The target was a bacterial 4a-hydroxytetrahydrobiopterin dehydratase, and the binder was an antibody Fv.

Target sequence: MWQEEDNKLKRTFKFKDFKEAFGFMSSVALAAEKMDHHPDWSNAYNTVKIELTTHDEGKVTQKDHDLANEIDRLAGE

Starting Fv: VH: QVQLVQSGAEVKKPGASVKVSCKGSGYTFRYLAIHWVRQAPGQRLEWIGEIDIHDGSTRYNQKFKGRVTLTVDISASTAYMELSSLRSEDTAVYYCARSRVTEFGFDIWGQGTLVTVSS VL: DVVMTQSPLSLPVTPGEPASISCRSSQSLVDALGEQELNWYLQKPGQSPQLLIYGASNRASGVPDRFSGSGSGTDFTLKISRVEAEDVGVYYCMQDLEVPYTFGQGTKVEIK

Structure prediction before any mutation:
């Protein structure tokens, strides 16, 4: 479940290895580009941390929720 | 309604093998692993291993290396655990459980399968 | 293997009172991104385990807010703010940082 904290939506994803994590991130990157809304994120090995916020508004907006829903879909949720 | 339904209780003699099934329903196969965990009477839970549903890759607890085989039949949505060369100390309830890339504990568990090994 | 140690192993409680369970690991459970690889389960009498807490502090779906997890590194705590009769059972912590994944001994919570 996405946690809303510090005016951001936050979620962590854990995969079996780096290959799976990177494949997931690649899919998210394509979706983010299509939606013209991009995450703040980091990855180490099998873990991907994602934070969503609307930078020019300094808060969570519907764009963040829409991207969160698409990210969940790409994760098989 | 995600569910894992396991095969029924088994009674085995030492040296035999057992194969426990774990049938899943209501879930997608992407980024999903089935874990196997056992609990001997009065003992803590013990992780046996995991199998990735999509590509069949496995990781095993070294304690069981050479005696356990995990497999999956994707068309039947069923994972299997086979434990060979049974000993009396293998008497336990065997659980299957799933993990996914979010909520990364084991969020859905099967009902358990009692395996009794006695001479 | 990472050793998980719970205390107490038996915890009799009066309904309505708080309960606290400790879990310690033989090595840090922090991953490279700062996530705590520690989960809590409840096994009610005659049932399969159920996930309560993942990532040390996140409640799983459907878990009441009287359950909370905290801690970092090697020291973790599960708290129940007011114990209810349905909370009886054995509580286990589990680490999922390194294979083999390992559980604590369990803490049996029961009504006194």
């Amino acid at each position: 479940m996405w946690q809303e904290e510090d005016n951001k939506l936050k979620r962590t994803f854990k995969f079996k290895d780096f290959k799976e994590a990177f494949g997931f991130m690649s899919s998210v990157a394509l979706a983010a580009e299509k939606m013209d809304h991009h995450p703040d994120w980091s990855n180490a090995y099998n873990t991907v941390k994602i934070e969503l916020t609307t930078h020019d508004e300094g808060k969570v907006t519907q764009k963040d929720h829409d991207l969160a829903n698409e990210i969940d879909r790409l994760a098989g949720e | 309604q995600v569910q894992l339904v396991q095969s029924g209780a088994e009674v085995k003699k030492p040296g035999a093998s057992v194969k426990v099934s774990c049938k899943g329903s209501g879930y997608t196969f992407r980024y999903l692993a089935i874990h196997w965990v056992r609990q001997a009477p009065g003992q803590r839970l013990e992780w046996i291993g995991e199998i990735d549903i999509h590509d069949g890759s496995t990781r095993y607890n070294q304690k069981f290396k050479g005696r356990v085989t995990l497999t999956v039949d994707i068309s039947a949505s069923t994972a299997y655990m086979e434990l060979s060369s049974l000993r009396s100390e293998d008497t336990a309830v065997y659980y299957c459980a799933r993990s996914r890339v979010t909520e990364f504990g084991f969020d859905i568990w099967g009902q358990g399968t009692l395996v009794t090994v006695s001479s | 293997d990472v050793v998980m140690t719970q205390s107490p192993l038996s915890l009799p409680v009066t309904p309505g009172e708080p309960a606290s369970i400790s879990c310690r690991s033989s090595q840090s459970l922090v991953d490279a991104l700062g996530e705590q690889e520690l989960n809590w389960y409840l096994q009610k009498p005659g049932q399969s385990p159920q996930l309560l807490i993942y990532g040390a502090s996140n409640r799983a779906s459907g878990v009441p807010d009287r359950f909370s997890g905290s801690g970092s590194g090697t020291d973790f705590t599960l708290k129940i703010s007011r114990v209810e009769a349905e909370d009886v059972g054995v509580y286990y912590c589990m680490q999922d940082l390194e294979v083999p994944y390992t559980f604590g001994q369990g803490t049996k919570v029961e009504i006194k």

The site on the target comprised strand residues R11 to K14, S42 to A44 and T47 to K49, loop residues F15, K16 and E77, and helix residues E20, G23, F24, L74 and A75. Binder residues are prefixed VH or VL, and unprefixed residues belong to the target. Numbering is sequential along each chain and follows no antibody scheme.

All structures and outcomes came from computational prediction, and none from an assay. Each variant was built on and compared with the baseline, the best design up to that point.

## Variant 1

With VH A33->L, the binder was predicted to hold the target more firmly. The alanine in CDR-H1 had made no consistent contact, whereas the longer leucine lay against K16, probably exploiting the hydrocarbon stretch of the lysine side chain. VL D96 also gained a salt bridge to K14. This variant became the baseline.

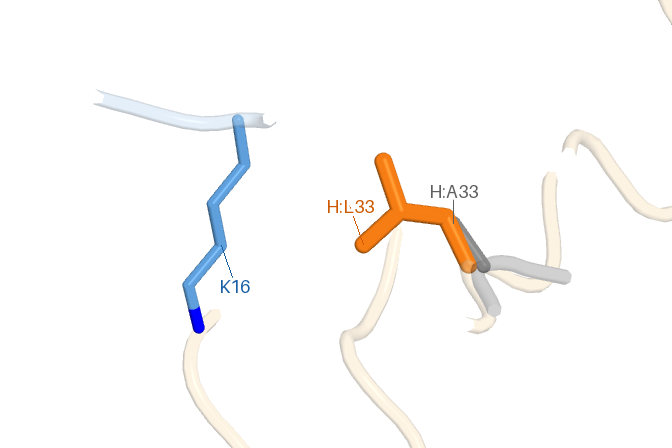
VH A33->L beside K16, with the old side chain in gray, the new one in orange and the target in blue. The close-ups each come from a single predicted structure, whose polar contacts are dashed; only those that persist from model to model count as bonds in the text.

## Variant 2

Introduced together, VH F104->E, VL D31->N and VL L33->Y were a major setback for predicted binding. In the baseline, VH F104 had rested on T12 and K14, VL D31 had hydrogen-bonded to T47, and VL L33 had covered a strand patch formed by S42, N43, A44, T47 and K49. The variant could not be placed reliably on the target, so its contacts offered no explanation.

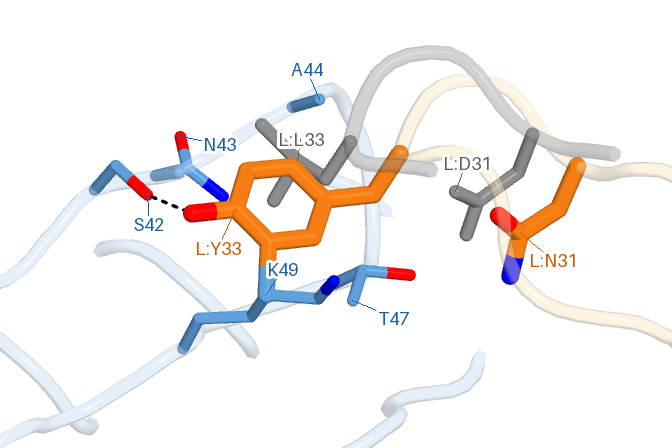
VL L33->Y and VL D31->N with S42, N43, A44, T47 and K49.

## Variant 3

Predicted binding after VL L33->F deteriorated. Phenylalanine at this CDR-L1 position covered the same five residues as leucine, but the backbone hydrogen bond to K49 disappeared. So did the hydrogen bonds from VL D31 to T47 and VL D96 to K14, and the packing of VL E35 against T12. The bulkier, rigid ring may have displaced the loop.

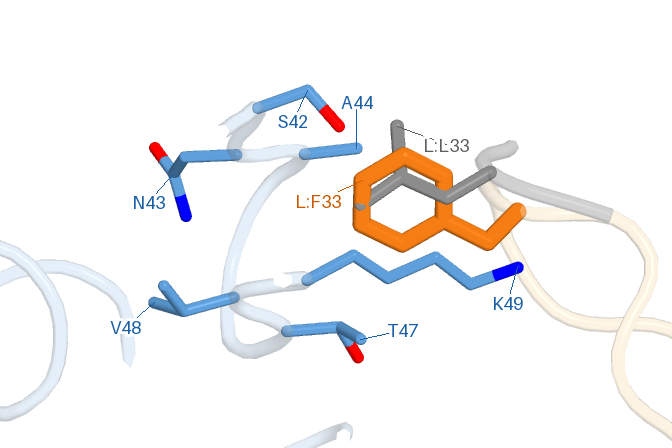
VL L33->F against S42 to A44 and T47 to K49.

## Variant 4

With VH F29->M, VH R30->Y and VH Y31->R, the modelled binder held the target far less firmly. The first two positions lay at the rim, near G76. VH Y31 had nestled against F15, E20 and A75; arginine kept A75, paired with E20 and hydrogen-bonded to the L74 backbone, but left F15. The VL D31 bond to T47 was also lost. New polar contacts may have been a poor exchange for aromatic packing, although no mutation was tested separately.

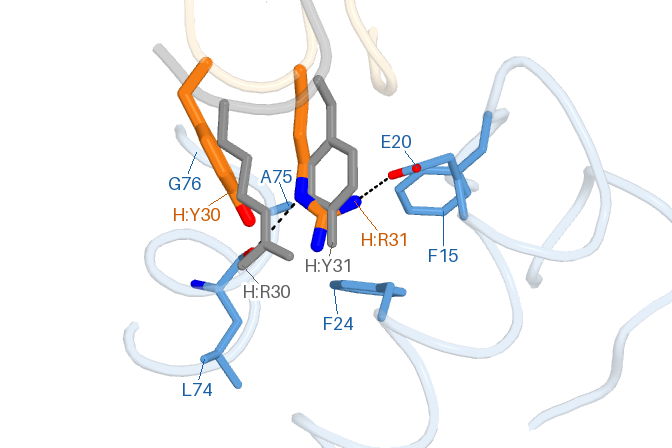
VH Y31->R and VH R30->Y near F15, E20, F24 and L74 to G76.

## Variant 5

The combination of VH V101->M, VL L33->F and VL E35->M was a large setback for computed binding. VH V101 had contacted K14 and F15 and formed a main-chain hydrogen bond with K14, while VL E35 had engaged T12 and formed a salt bridge with K49. No dependable binding geometry emerged for the variant. The phenylalanine had already been unfavorable alone, but the contribution of the methionines remained unknown.

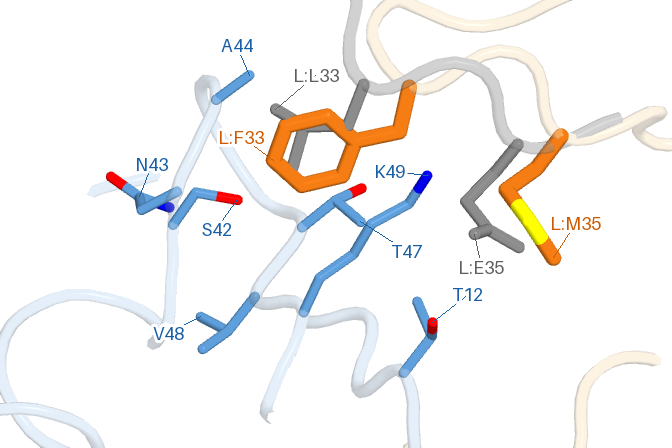
VL L33->F and VL E35->M with T12, S42 to A44 and T47 to K49.

## Variant 6

After VH S57->Y, VH V101->N and VL A32->Y, predicted binding declined. VH Y57 replaced a hydrogen bond to K16 with packing. VH N101 kept the main-chain bond and reached the A75 backbone but no longer packed against K14, and VL Y32, like alanine, only grazed A44. Losses elsewhere, including VH L33 against K16 and the salt bridge from VH R100 to E77, suggested a wider disturbance.

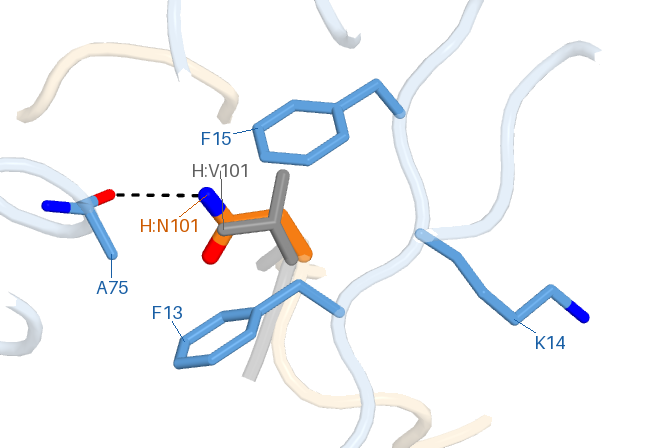
VH V101->N among F13, K14, F15 and A75.

## Variant 7

With VH F104->W, VL E37->D and VL D96->G, the binder was expected to grip the target more firmly. Tryptophan presented a larger ring to T12 and K14, and the shorter VL D37 preserved the salt bridge to K14. Glycine gave up the bonds from VL D96 to that lysine, but VL D31 gained a salt bridge to it. The fit around K14 may have improved, though no single mutation could be credited. All three were carried into the new baseline.

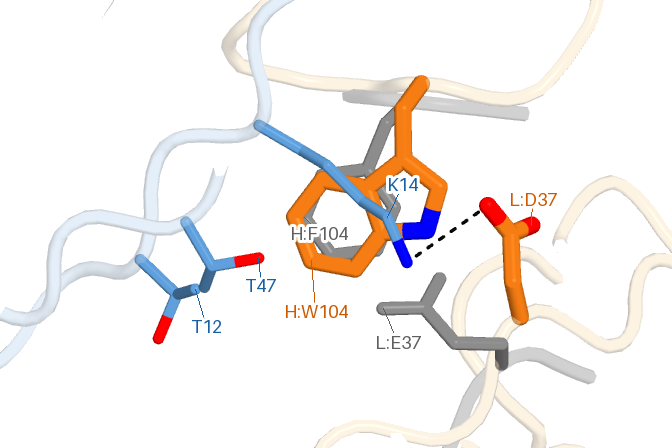
VH F104->W and VL E37->D with T12, K14 and T47.

## Variant 8

Introduced into this baseline, VH W104->G, VL L33->F and VL E35->I were a severe setback for predicted binding. Glycine removed the ring that had covered T12 and K14. Phenylalanine again lacked the backbone bond to K49, and isoleucine retained T12 but lost K49 and its salt bridge. Weakening the hold on two lysines at once plausibly explained the size of the drop.

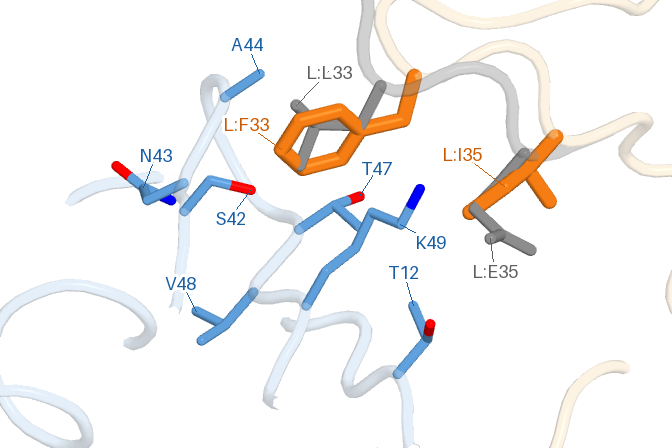
VL L33->F and VL E35->I beside T12, S42 to A44 and T47 to K49.

## Variant 9

Computed binding after VH R30->S, VH T102->I and VL D31->L deteriorated sharply. VH S30 only brushed A75 and G76. Isoleucine kept the threonine's packing against R11, F13 and E77 and added A75, but had no hydroxyl to bond with E77. VL L31 lost both the K14 salt bridge and the T47 hydrogen bond. Added hydrophobic surface apparently did not compensate for these polar interactions.

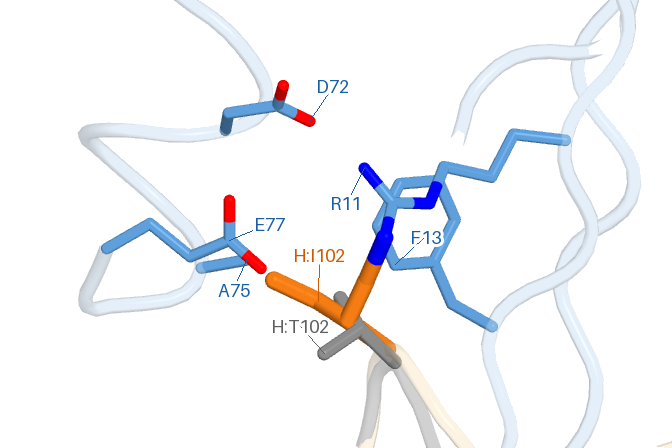
VH T102->I with R11, F13, D72, A75 and E77.

## Variant 10

With VH V101->I, the binder was predicted to hold the target about as firmly as before. Isoleucine preserved the valine's contacts, including the main-chain bond to K14, and additionally reached F13 and A75. This CDR-H3 position seemed to have room for an extra carbon without profiting from it, and the baseline kept valine.

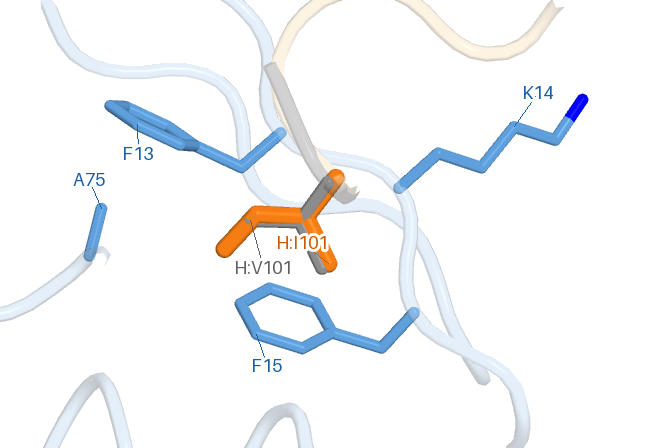
VH V101->I among F13, K14, F15 and A75.

## Variant 11

Together, VH T102->D, VL L33->F and VL D37->I set modelled binding back greatly. VH D102 formed a salt bridge with R11 but lost E77, as did VH R100, perhaps because the new carboxylate repelled the glutamate. VL I37 still touched K14 but could not pair with its charge. VL F33 kept the leucine's contacts this time, although neighboring VL D31 again lost T47.

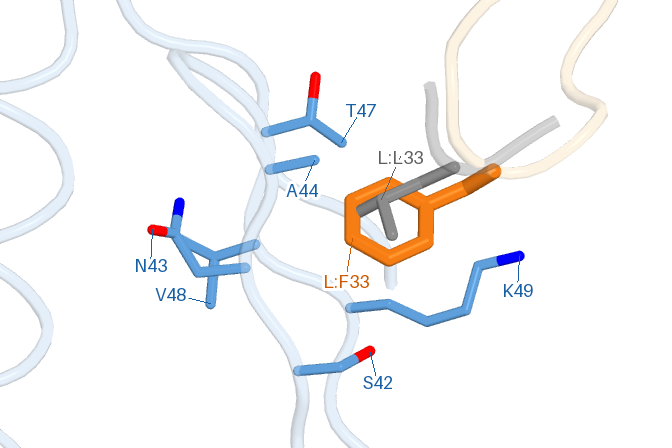
VL L33->F facing S42 to A44 and T47 to K49.

## Variant 12

After VH V101->D, VH W104->Y and VL E35->S, predicted binding fell steeply. The original residues had contacted T12, K14, F15 and K49, but the new complex was too uncertain to interpret. A charge beside F15, a smaller ring over K14 and the removal of an acid near K49 were all possible causes.

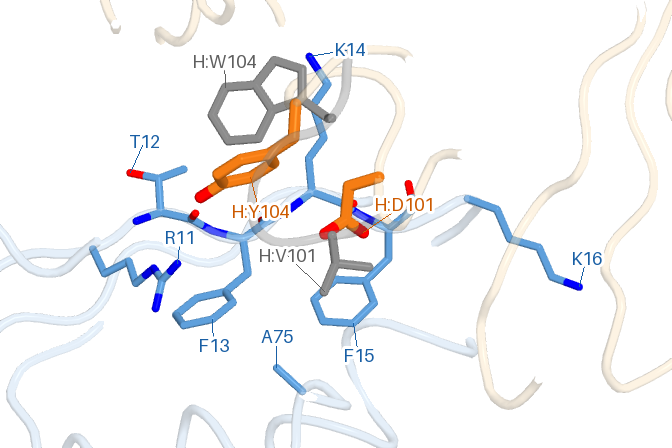
VH V101->D and VH W104->Y, overlaid on the baseline pose, with R11 to K16 and A75.

## Variant 13

With VH F29->Y, VH R30->N and VH D55->I, the modelled binder held the target less firmly. The first two residues went from no stable contact to marginal contact around G76. Isoleucine abolished the salt bridge from VH D55 to K16, and VH D52 stopped packing against that lysine. Although VH D55 had sat near the like-charged E20, its attraction to K16 probably outweighed that cost.

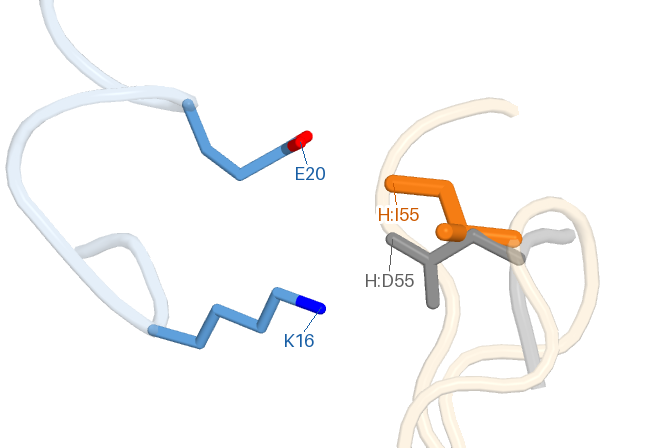
VH D55->I near K16 and E20.

## Variant 14

On its own, VH Y31->W was a setback for predicted binding. Tryptophan met F15, E20, F24 and A75 just as tyrosine had and added a hydrogen bond to the L74 backbone, while VH R30 gained a salt bridge to E20. The contacts therefore did not explain the decline.

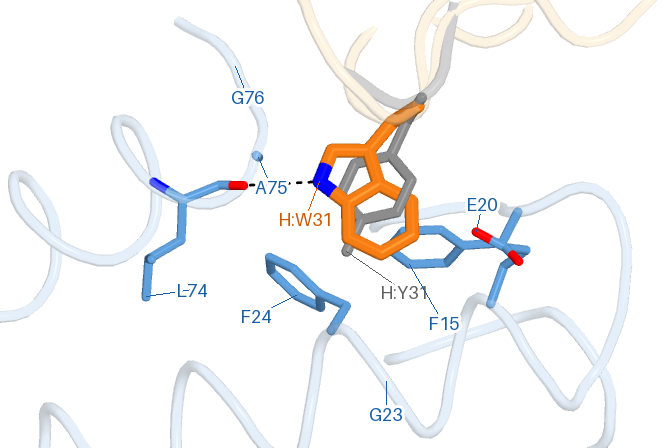
VH Y31->W with F15, E20, G23, F24 and L74 to G76.

## Variant 15

Computed binding after VH D52->E, VH D55->E and VH V101->Y deteriorated greatly. Both longer acids kept their salt bridges to K16, and VH E55 added one to K19. Tyrosine hydrogen-bonded to E77 and the A75 backbone but lost the main-chain bond to K14, while VH T102 lost F13 and E77. The large ring may have pushed CDR-H3 away from the strand and displaced its neighbor.

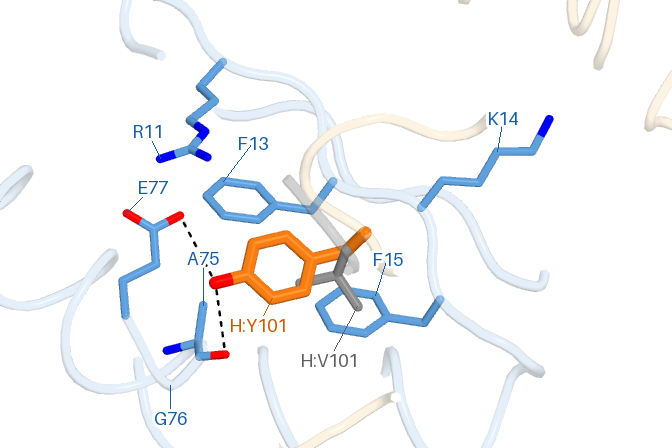
VH V101->Y with R11, F13 to F15 and A75 to E77.

## Variant 16

With VH V101->P, VL E35->M and VL G96->D, the predicted hold on the target was essentially unchanged. Proline lay against F13 and F15 and kept the main-chain bond to K14, presumably through its carbonyl. Methionine preserved packing against T12 and K49 without the salt bridge. VL D96 regained its bonds to K14 as VL D31 lost its own, suggesting that these acids were alternative partners. Gains and losses may have cancelled, and the baseline was retained.

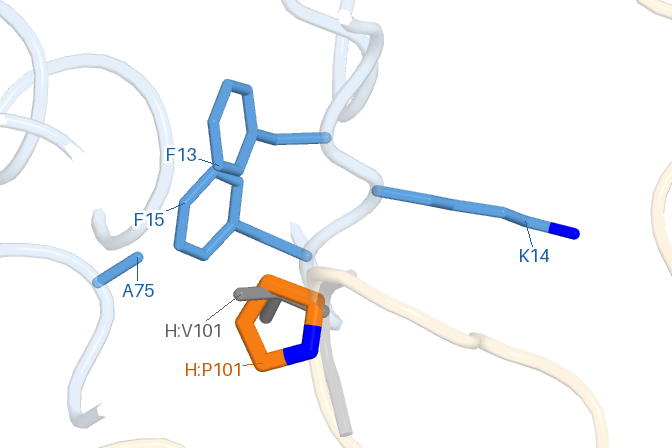
VH V101->P among F13, K14, F15 and A75.

## Variant 17

In combination, VH D52->E, VH D55->W and VL D37->E were a major setback for predicted binding. The two glutamates maintained the salt bridges to K16 and K14, respectively, whereas tryptophan lost K16 and only skimmed E20. As in variant 13, removal of the acid at VH position 55 was a likely cause, although it was not isolated.

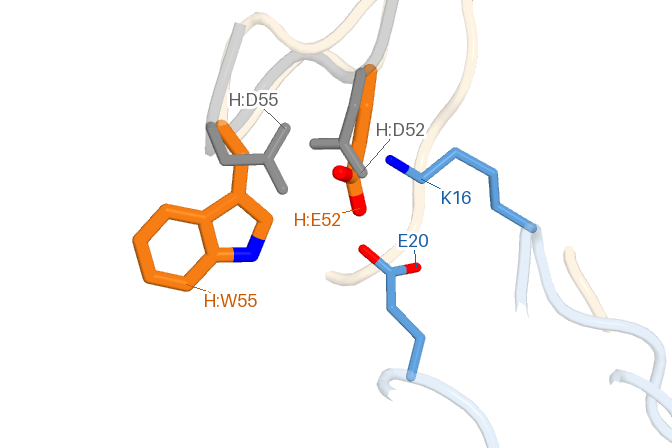
VH D52->E and VH D55->W near K16 and E20.

## Final design and target preferences

The best design was variant 7, which carried VH A33->L, VH F104->W, VL E37->D and VL D96->G. It was predicted to bind far better than the starting Fv, and its interface was modelled with moderate confidence.

Final Fv: VH: QVQLVQSGAEVKKPGASVKVSCKGSGYTFRYLLIHWVRQAPGQRLEWIGEIDIHDGSTRYNQKFKGRVTLTVDISASTAYMELSSLRSEDTAVYYCARSRVTEWGFDIWGQGTLVTVSS VL: DVVMTQSPLSLPVTPGEPASISCRSSQSLVDALGEQDLNWYLQKPGQSPQLLIYGASNRASGVPDRFSGSGSGTDFTLKISRVEAEDVGVYYCMQGLEVPYTFGQGTKVEIK

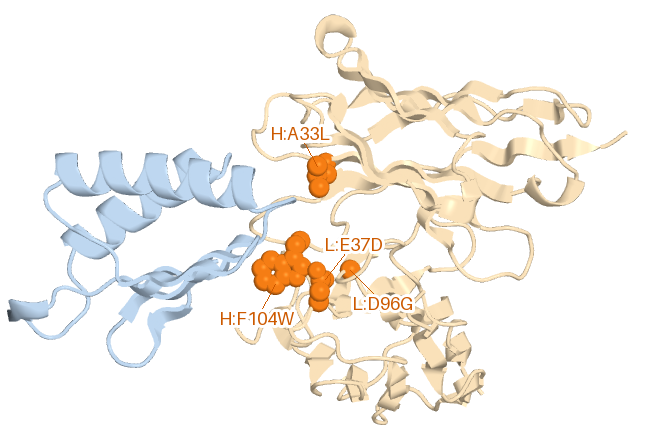
The final complex, with the target in pale blue, the binder in pale orange and the side chains that differ from the start as orange spheres.

The predictions favored surrounding the target's lysines with both acidic and nonpolar side chains. K16 was served by VH D52 and VH D55, the hydroxyl of VH S57 and the aliphatic VH L33. K14 was served by VL D31, VL D37 and the aromatic VH W104. At K49 and the adjacent strands, the preferred arrangement was VL L33 with VL E35, whose charge was dispensable in one combination.

Around F15, the predictions favored tyrosine at VH position 31 and a compact nonpolar residue at VH position 101, such as valine or isoleucine, that preserved the main-chain bond to K14. E77 was best matched by the hydroxyl of VH T102 and the positive charge of VH R100.

The clearest changes to avoid, each tested alone, were VL L33->F and VH Y31->W. Combinations that removed the acid at VH D55, VL D31 or VL D37, stripped the ring from VH position 104, or put a polar or bulky residue at VH position 101 were also predicted to bind less well, even when they added contacts elsewhere.